User: The target is a bacterial 2-phosphoglycerate kinase.

Target sequence: MKTVIIGGVCRTGKSRLANTIFTNTKSTIIHADNLTNFLKNYVPEKFSVDFQLDGVLKPDPREIVVKKLIRNMGKEFDYLKIIESSVITPTTVARHFQGDRYISLFLGYPHVDVLQKLNEIRQAAVNDRYCWSHQYSDREMIRYIKHFKQLSIEIEHICQQFDIQFVDTSKHWSNAIQIAYDWIIRQLLTS

Starting binder: MKKIPYGNLSPILEKLAKILAKIMKPKPGETLEEFLERAADKLFRASKAAQNGGDEKEIKEILAE

Predicted structure:
Amino acid sequence: MKTVIIGGVCRTGKSRLANTIFTNTKSTIIHADNLTNFLKNYVPEKFSVDFQLDGVLKPDPREIVVKKLIRNMGKEFDYLKIIESSVITPTTVARHFQGDRYISLFLGYPHVDVLQKLNEIRQAAVNDRYCWSHQYSDREMIRYIKHFKQLSIEIEHICQQFDIQFVDTSKHWSNAIQIAYDWIIRQLLTS
Amino acid sequence: MKKIPYGNLSPILEKLAKILAKIMKPKPGETLEEFLERAADKLFRASKAAQNGGDEKEIKEILAE
């Protein structure tokens, strides 16, 4: 049974895409970001490692947890497995998760207008009192969006190098999510 | 026991990670990668035990290993 790996920076729609697949299939789903964010906050001080990306795409030690989950979502079950993570990289997918068992896709916004993206995030947060973005000023949010835009550019480039599917959410987010969903379903059906 | 082995595993994994965070310490000489691998193994095994109807004692024993 196949494993679907959905990567990309935050605010790309990974969770929406993963949930749409989950509700239309008989599957196991893991949303890994809360788990890996928790590990960032707990790592003993002696390890002295910054788990946040610093604007450069590089290996994140928390990827070890995601890799373990991908490998160990048991072949005992005849169900589709879906994992979405902002920590998994296309380099890791290329190195470790090739072949007919895996369907991999990355979302990103490499061409987004930063101010337009900020407005979309603020609008989406109006009806969500617990949205994490409420705690940050516009200046702080612009810094985060620029950071994730740069990471999306790097992720897109690496996906192109390894022939891994990348879907650009920069302009038409809902359409991009539909394109990504249709592509994944097509991959599932051609096996 | 039913709807597990499929469904949303995130809530179970997140609960177990909170418990693990309170009790797990790095071993002498352990690298960050080794620590995270050991943590991931415990989380996966404890989540399987929880899905298979394991009681709280069994789950805590796995996490405390």

Reply: All structures and effects described here come from computation, not from experiment.

User: What does E33D do to the binder?

Reply: Predicted affinity is essentially unchanged, so the starting design stays. Glu33, in the binder's second helix, rests against the target's Ile64, and the shorter Asp keeps both that contact and the negative charge.

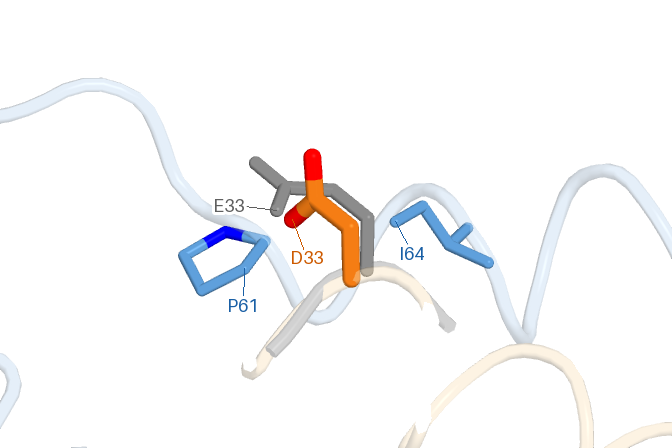
E33D near the target's Pro61 and Ile64, with the old side chain gray, the new one orange and target residues blue. These views use one predicted model apiece and draw its polar contacts as dashes; the text goes by what most predictions agree on, which may be fewer bonds.

User: What about P5K/E14K/M24A?

Reply: This mutant is predicted to bind about as well as the start and is not kept. Lys5, in the binder's opening loop, loses proline's packing on the target's Phe77 and Tyr79 and its backbone hydrogen bond to Thr28. Lys14 only grazes the target's Asn34, while position 24 brushes its Tyr42 either way. New packing by the binder's Asn8, Leu9 and Ser10 may offset the losses.

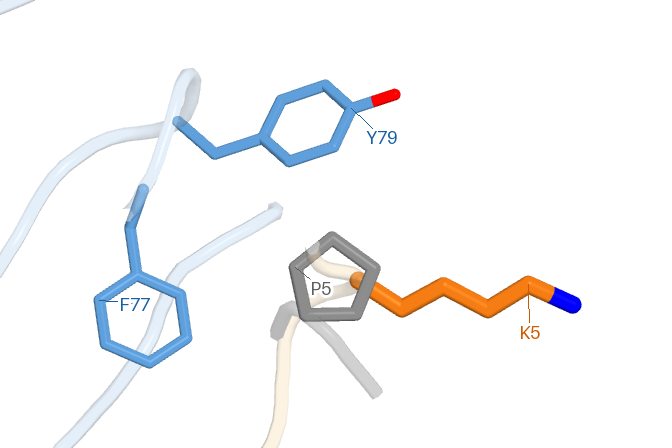
P5K beside the target's Phe77 and Tyr79.

User: And G7Y/M24W/L32H?

Reply: Predicted affinity decreases sharply, and no reliable complex emerges. The binder's Gly7 pairs its backbone with the target's Ser27 and Ile29, where a ring may not fit. Binder Leu32 lies in a hydrophobic patch that includes the target's Val43, Phe47 and Pro61, and Trp24 adds bulk to a loop. Any of these mutations could be responsible.

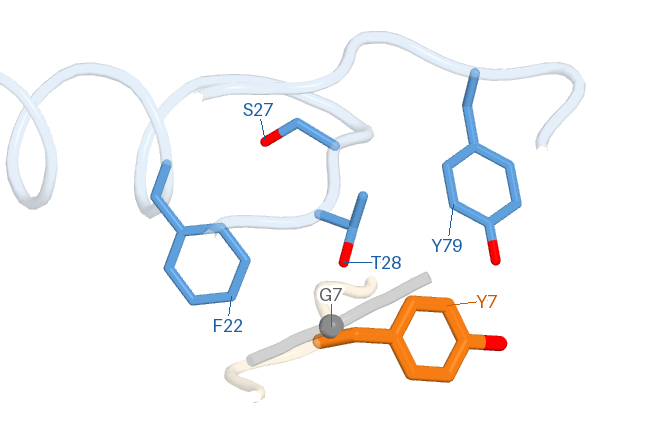
G7Y with the target's Phe22, Ser27, Thr28 and Tyr79.

User: How does Y6V/E33M/E37K fare?

Reply: It is expected to be a much weaker binder, with no dependable pose. In the starting design, Tyr6 lies against the target's Lys26 and Tyr79, and both glutamates touch its Ile64. Binder Glu37 also forms a salt bridge with the target's Lys68, so repulsion between two lysines is a plausible cause, though it is not tested alone.

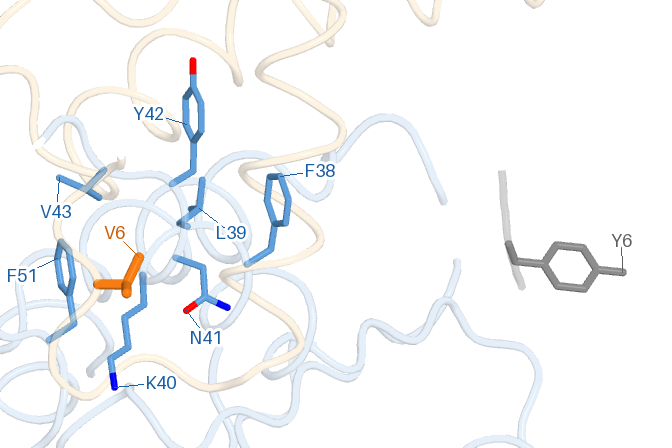
Y6V overlaid on the earlier design's pose, with target residues including Phe38, Tyr42 and Phe51.

User: What happens with G7A/L13F/F35L?

Reply: The mutant is a poorer predicted binder, and its placement is uncertain. It adds a methyl at the backbone-paired Gly7, enlarges Leu13 where the first helix meets the target's Ile30, and removes the Phe35 ring from the target's Pro44 and Phe47. Crowding and lost packing are both possible.

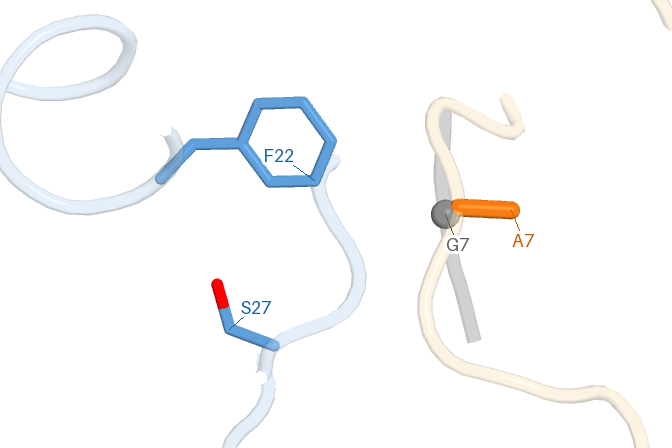
G7A next to the target's Phe22 and Ser27.

User: What is the effect of S47R?

Reply: S47R is predicted to boost binding, and this mutant becomes the best design so far. Ser47, in the binder's second helix, has no lasting contact with the target. The long, positive arginine reaches the target's Glu76 and forms a salt bridge, which probably explains the gain. The binder's Leu9 also picks up packing on the target's Phe77.

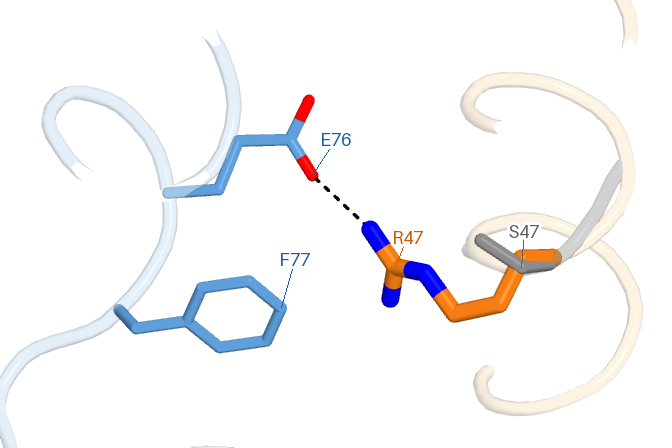
S47R with the target's Glu76 and Phe77.

User: What does Y6P/L9H/F44Y do on that background?

Reply: It is predicted to bind far more weakly, with no trustworthy pose. The binder's Leu9 sits against the target's Thr28, Ile30 and Phe77, a largely nonpolar site that may suit histidine poorly. The mutant also replaces Tyr6 in the opening loop and adds a hydroxyl to Phe44, near the target's Leu69, Asn72 and Glu76, so the cause is unresolved.

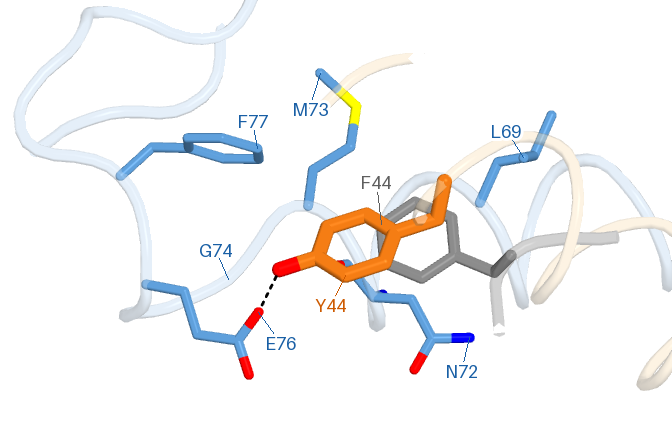
F44Y among the target's Leu69, Asn72, Met73, Glu76 and Phe77.

User: And F44Y/K48V/E56L?

Reply: Predicted affinity decreases steeply, and the complex cannot be modelled with confidence. Besides the change at 44, Val48 removes a positive binder side chain beside the target's Glu76. Glu56, in the binder's third helix, has no steady target contact, so contacts say little about its role. The S47R mutant remains the best design so far.

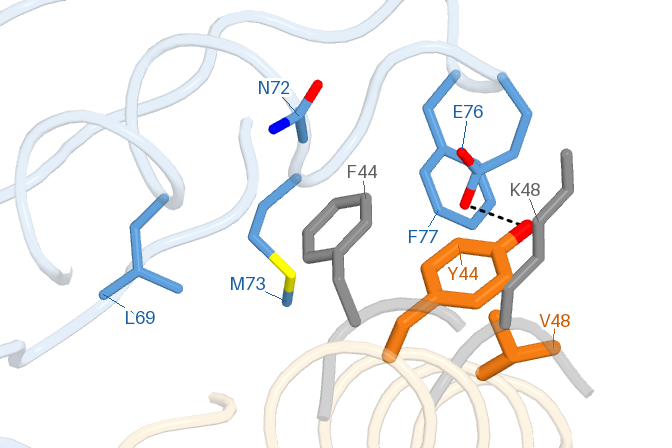
F44Y and K48V with the target's Leu69, Asn72, Glu76 and Phe77.

User: How about M24W/P26I?

Reply: The pair is predicted to diminish binding greatly, leaving no reliable pose. Both lie in the loop between the binder's first two helices. Pro26 nestles against the target's Pro44, Lys46 and Phe47, while Met24 has no stable contact. Losing proline's rigidity or accommodating a large tryptophan could disturb this loop.

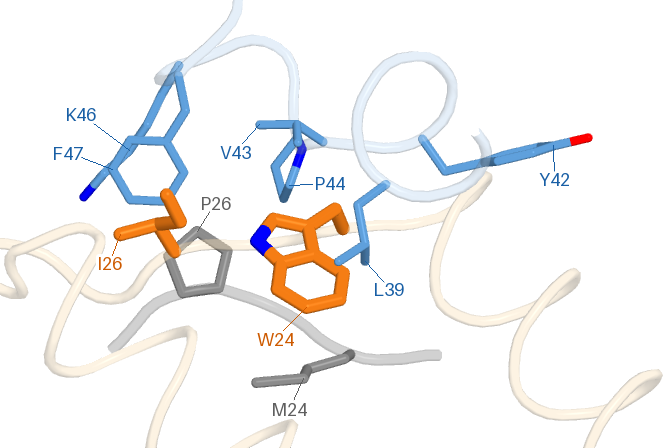
P26I and M24W laid onto the earlier design's pose, near the target's Tyr42, Pro44, Lys46 and Phe47.

User: What comes of S10T/L32Q/F44Y?

Reply: Predicted affinity increases, and all three mutations are carried forward. Binder Thr10 keeps serine's hydrogen bond to the backbone of the target's His31 and adds packing on His31 and Asn34. Gln32 gives up the target's Phe47 but stays on Pro61 and hydrogen bonds to the Tyr42 backbone. Tyr44 leaves the target's Leu69, keeps Asn72 and hydrogen bonds to Glu76.

These polar contacts may outweigh the losses, which include the salt bridge from binder Asp41 to target Lys68, but no single mutation can be credited. The result also suggests that F44Y's partners caused the earlier declines.

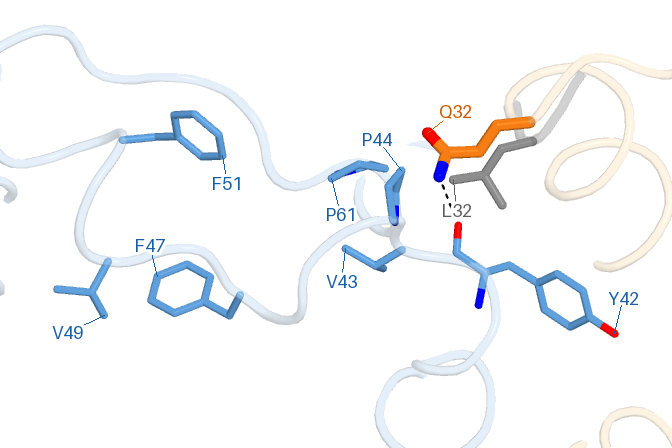
L32Q with target residues including Tyr42, Pro44, Phe47 and Pro61.

User: What does Y6P/M24A do?

Reply: This mutant is predicted to bind more tightly and is now the best design so far. Binder Pro6 packs on the target's Thr28 and Tyr79, while Pro5 takes over Tyr6's contacts with Lys26 and Ser27. Binder Leu9 gains the target's Met73. Ala24 loses a backbone hydrogen bond to the target's Tyr42, and the opening loop loses some too.

The contacts do not clearly explain the gain, though proline may stiffen the loop in a useful shape. With Y6P and F44Y both accepted, L9H looks the likeliest problem in Y6P/L9H/F44Y.

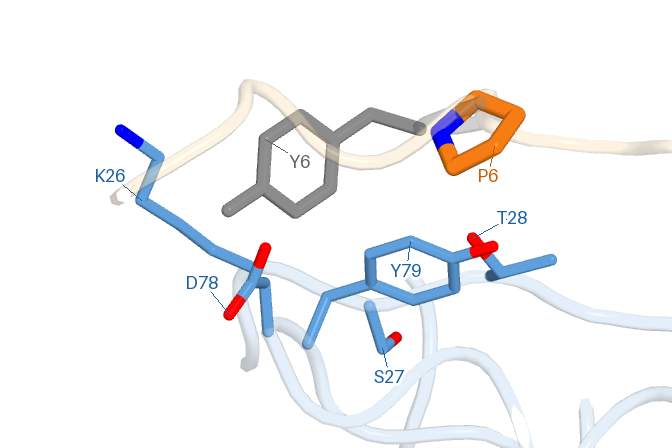
Y6P against the target's Lys26, Ser27, Thr28 and Tyr79.

User: And G7L/F35N?

Reply: It is a far poorer predicted binder, without a credible pose. Binder Phe35 has no steady target contact at this stage, although a polar replacement could unsettle the binder's own fold. Gly7 still pairs with the backbone of the target's Ile29. Tyr, Ala and Leu there all accompany predicted losses, suggesting little room for a side chain, though none is tested alone.

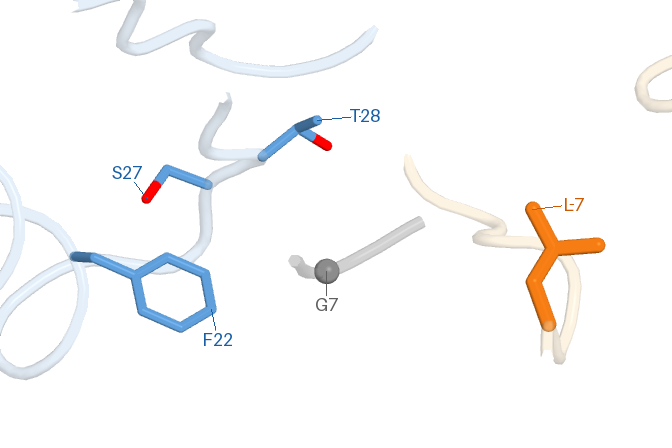
G7L overlaid on the earlier design's pose, with the target's Phe22, Ser27 and Thr28.

User: What about L9F/I23L/A40G?

Reply: The mutant is expected to be a stronger binder and becomes the best design so far. Binder Phe9 keeps leucine's backbone pairing with the target's Ile29 and its packing on Thr28, Ile30 and Met73, and also reaches Phe77. Leu23, like the isoleucine it replaces, has no steady target contact, and Gly40 largely gives up the target's Val65 and Lys68. Fuller packing at position 9 is the most plausible explanation, but it is not isolated.

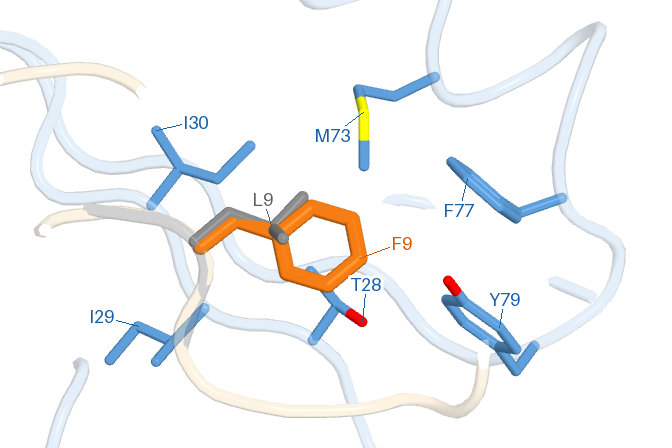
L9F with the target's Thr28, Ile30, Met73 and Phe77.

User: How does L20W/A21Y/E37S compare?

Reply: Predicted affinity decreases, so it is not kept. Binder Trp20 packs on the target's Leu39 and Tyr42, which leucine only brushes. Tyr21 lies on the target's Phe38 and Tyr42 but loses alanine's backbone hydrogen bond to Tyr42. Ser37 leaves the target's Ile64 and trades the Lys68 salt bridge for a hydrogen bond, and binder Ala17 loses the target's Leu35. The added aromatic packing apparently fails to repay these losses.

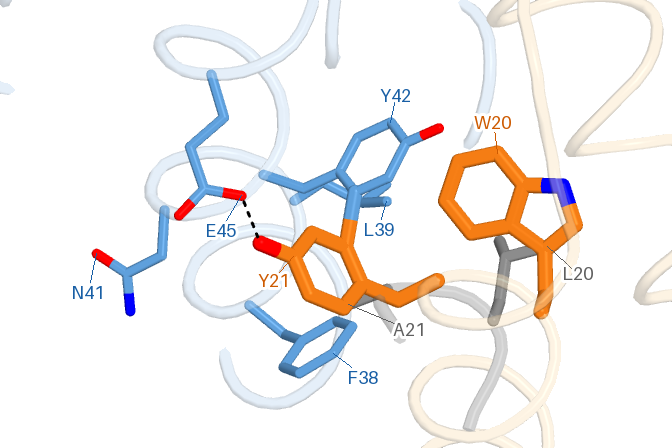
A21Y and L20W near the target's Phe38, Leu39 and Tyr42.

User: What does A21M do alone?

Reply: It is predicted to diminish binding severely, and no dependable pose remains. Ala21, in the binder's first helix, sits against the target's Phe38, with its backbone hydrogen bonded to Tyr42. This single mutation shows that the position matters, probably because a small side chain lets the helix approach closely.

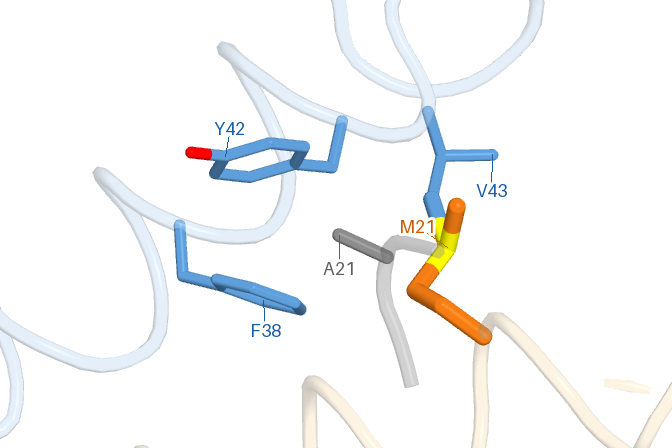
A21M with the target's Phe38, Tyr42 and Val43.

User: And P5K/L20A/E56L?

Reply: This mutant is predicted to bind much more weakly, and its placement is unreliable. Binder Pro5 only skims the target's Thr28 and Tyr79, Leu20 skims its Leu39 and Tyr42, and Glu56 has no steady contact. Such light contacts do not explain the drop, which might reflect changes in the binder's own structure.

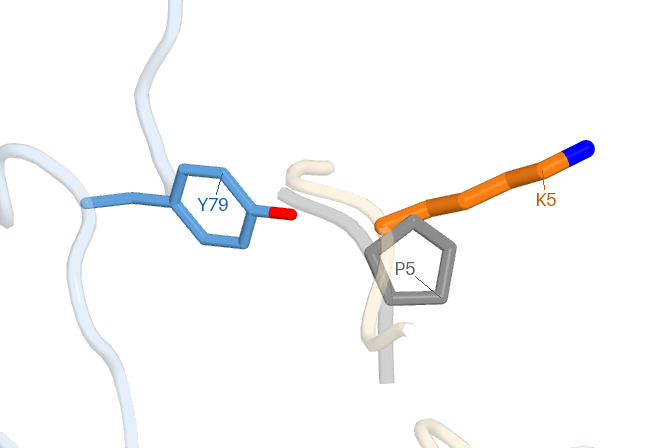
P5K beside the target's Tyr79.

User: What happens with P5M/A21G/D41E?

Reply: Predicted affinity decreases greatly, with no convincing complex. Met5 loosens the binder's opening loop, and Glu41 lengthens a side chain that, in the best design so far, again forms a salt bridge with the target's Lys68. Gly21 removes the methyl facing the target's Phe38 and may weaken the helix. Alanine thus seems preferable to both larger and smaller residues, although glycine is not tested alone.

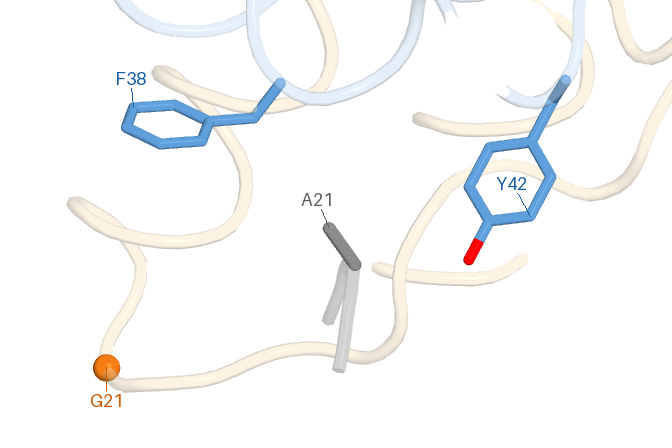
A21G laid onto the earlier design's pose, with the target's Phe38 and Tyr42.

User: How does E14Y/E37Q/R47Y fare?

Reply: It is expected to be a far weaker binder. Binder Tyr14 still packs on the target's Asn34 and Phe38 but loses the hydrogen bond to Asn34. Gln37 touches the target's Lys68 without a salt bridge, and Tyr47 loses the bridge to its Glu76 and hardly meets Phe77. A new bridge from binder Lys48 to Glu76 apparently cannot make up for the lost polar pairings.

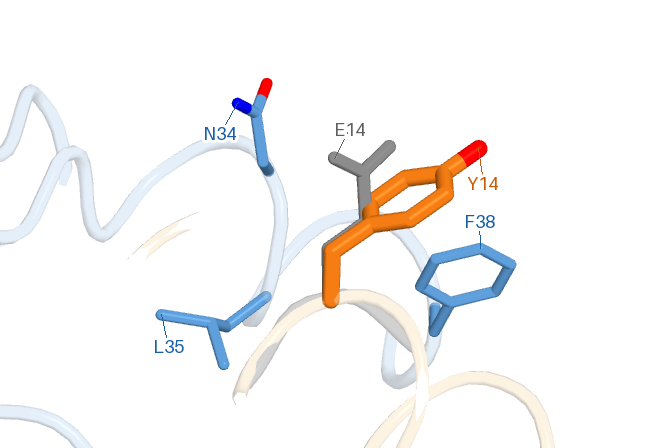
E14Y with the target's Asn34, Leu35 and Phe38.

User: Which design is best overall, and what does this target want?

Reply: The best is the L9F/I23L/A40G mutant, which also carries Y6P, S10T, M24A, L32Q, F44Y and S47R. It is predicted to bind far more tightly than the start, with a confidently modelled interface.

Final sequence: MKKIPPGNFTPILEKLAKILAKLAKPKPGETQEEFLERAGDKLYRARKAAQNGGDEKEIKEILAE

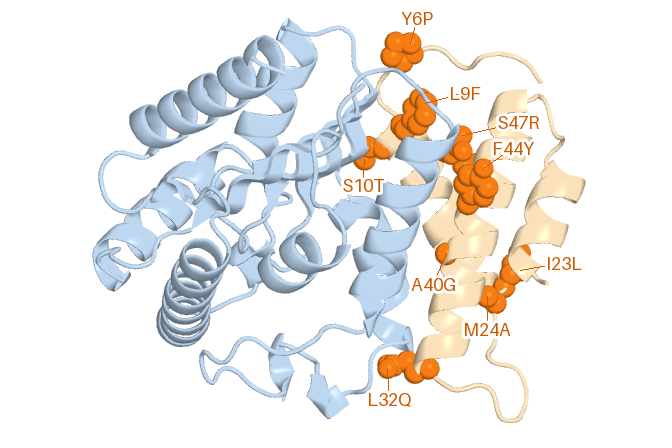
The whole final complex, with the target pale blue, the binder pale orange and side chains that differ from the start as orange spheres.

The predictions favor a binder loop that pairs its backbone with the target's Ser27 and Ile29, with Pro6 and Gly7 leading into a large hydrophobic residue, Phe9, against the target's Ile30, Met73 and Phe77. Along the first helix, they favor Thr10 and Glu14 hydrogen bonding to the target's His31 and Asn34, respectively, and a small Ala21 against its Phe38.

On the second helix, they favor Gln32 bonding to the target's Tyr42 backbone, Leu36 on its Pro61, Ile64 and Val65, and Tyr44 on its Asn72. Charges should be complementary, with binder Glu37 and Asp41 facing the target's Lys68, and binder Arg47 facing its Glu76.

The predictions argue against a side chain at binder position 7, histidine at 9, replacing Ala21, tryptophan at 24 and removing the charge at 37 or 47. Only the gain from S47R and the loss from A21M rest on single mutations, so the other preferences are less certain.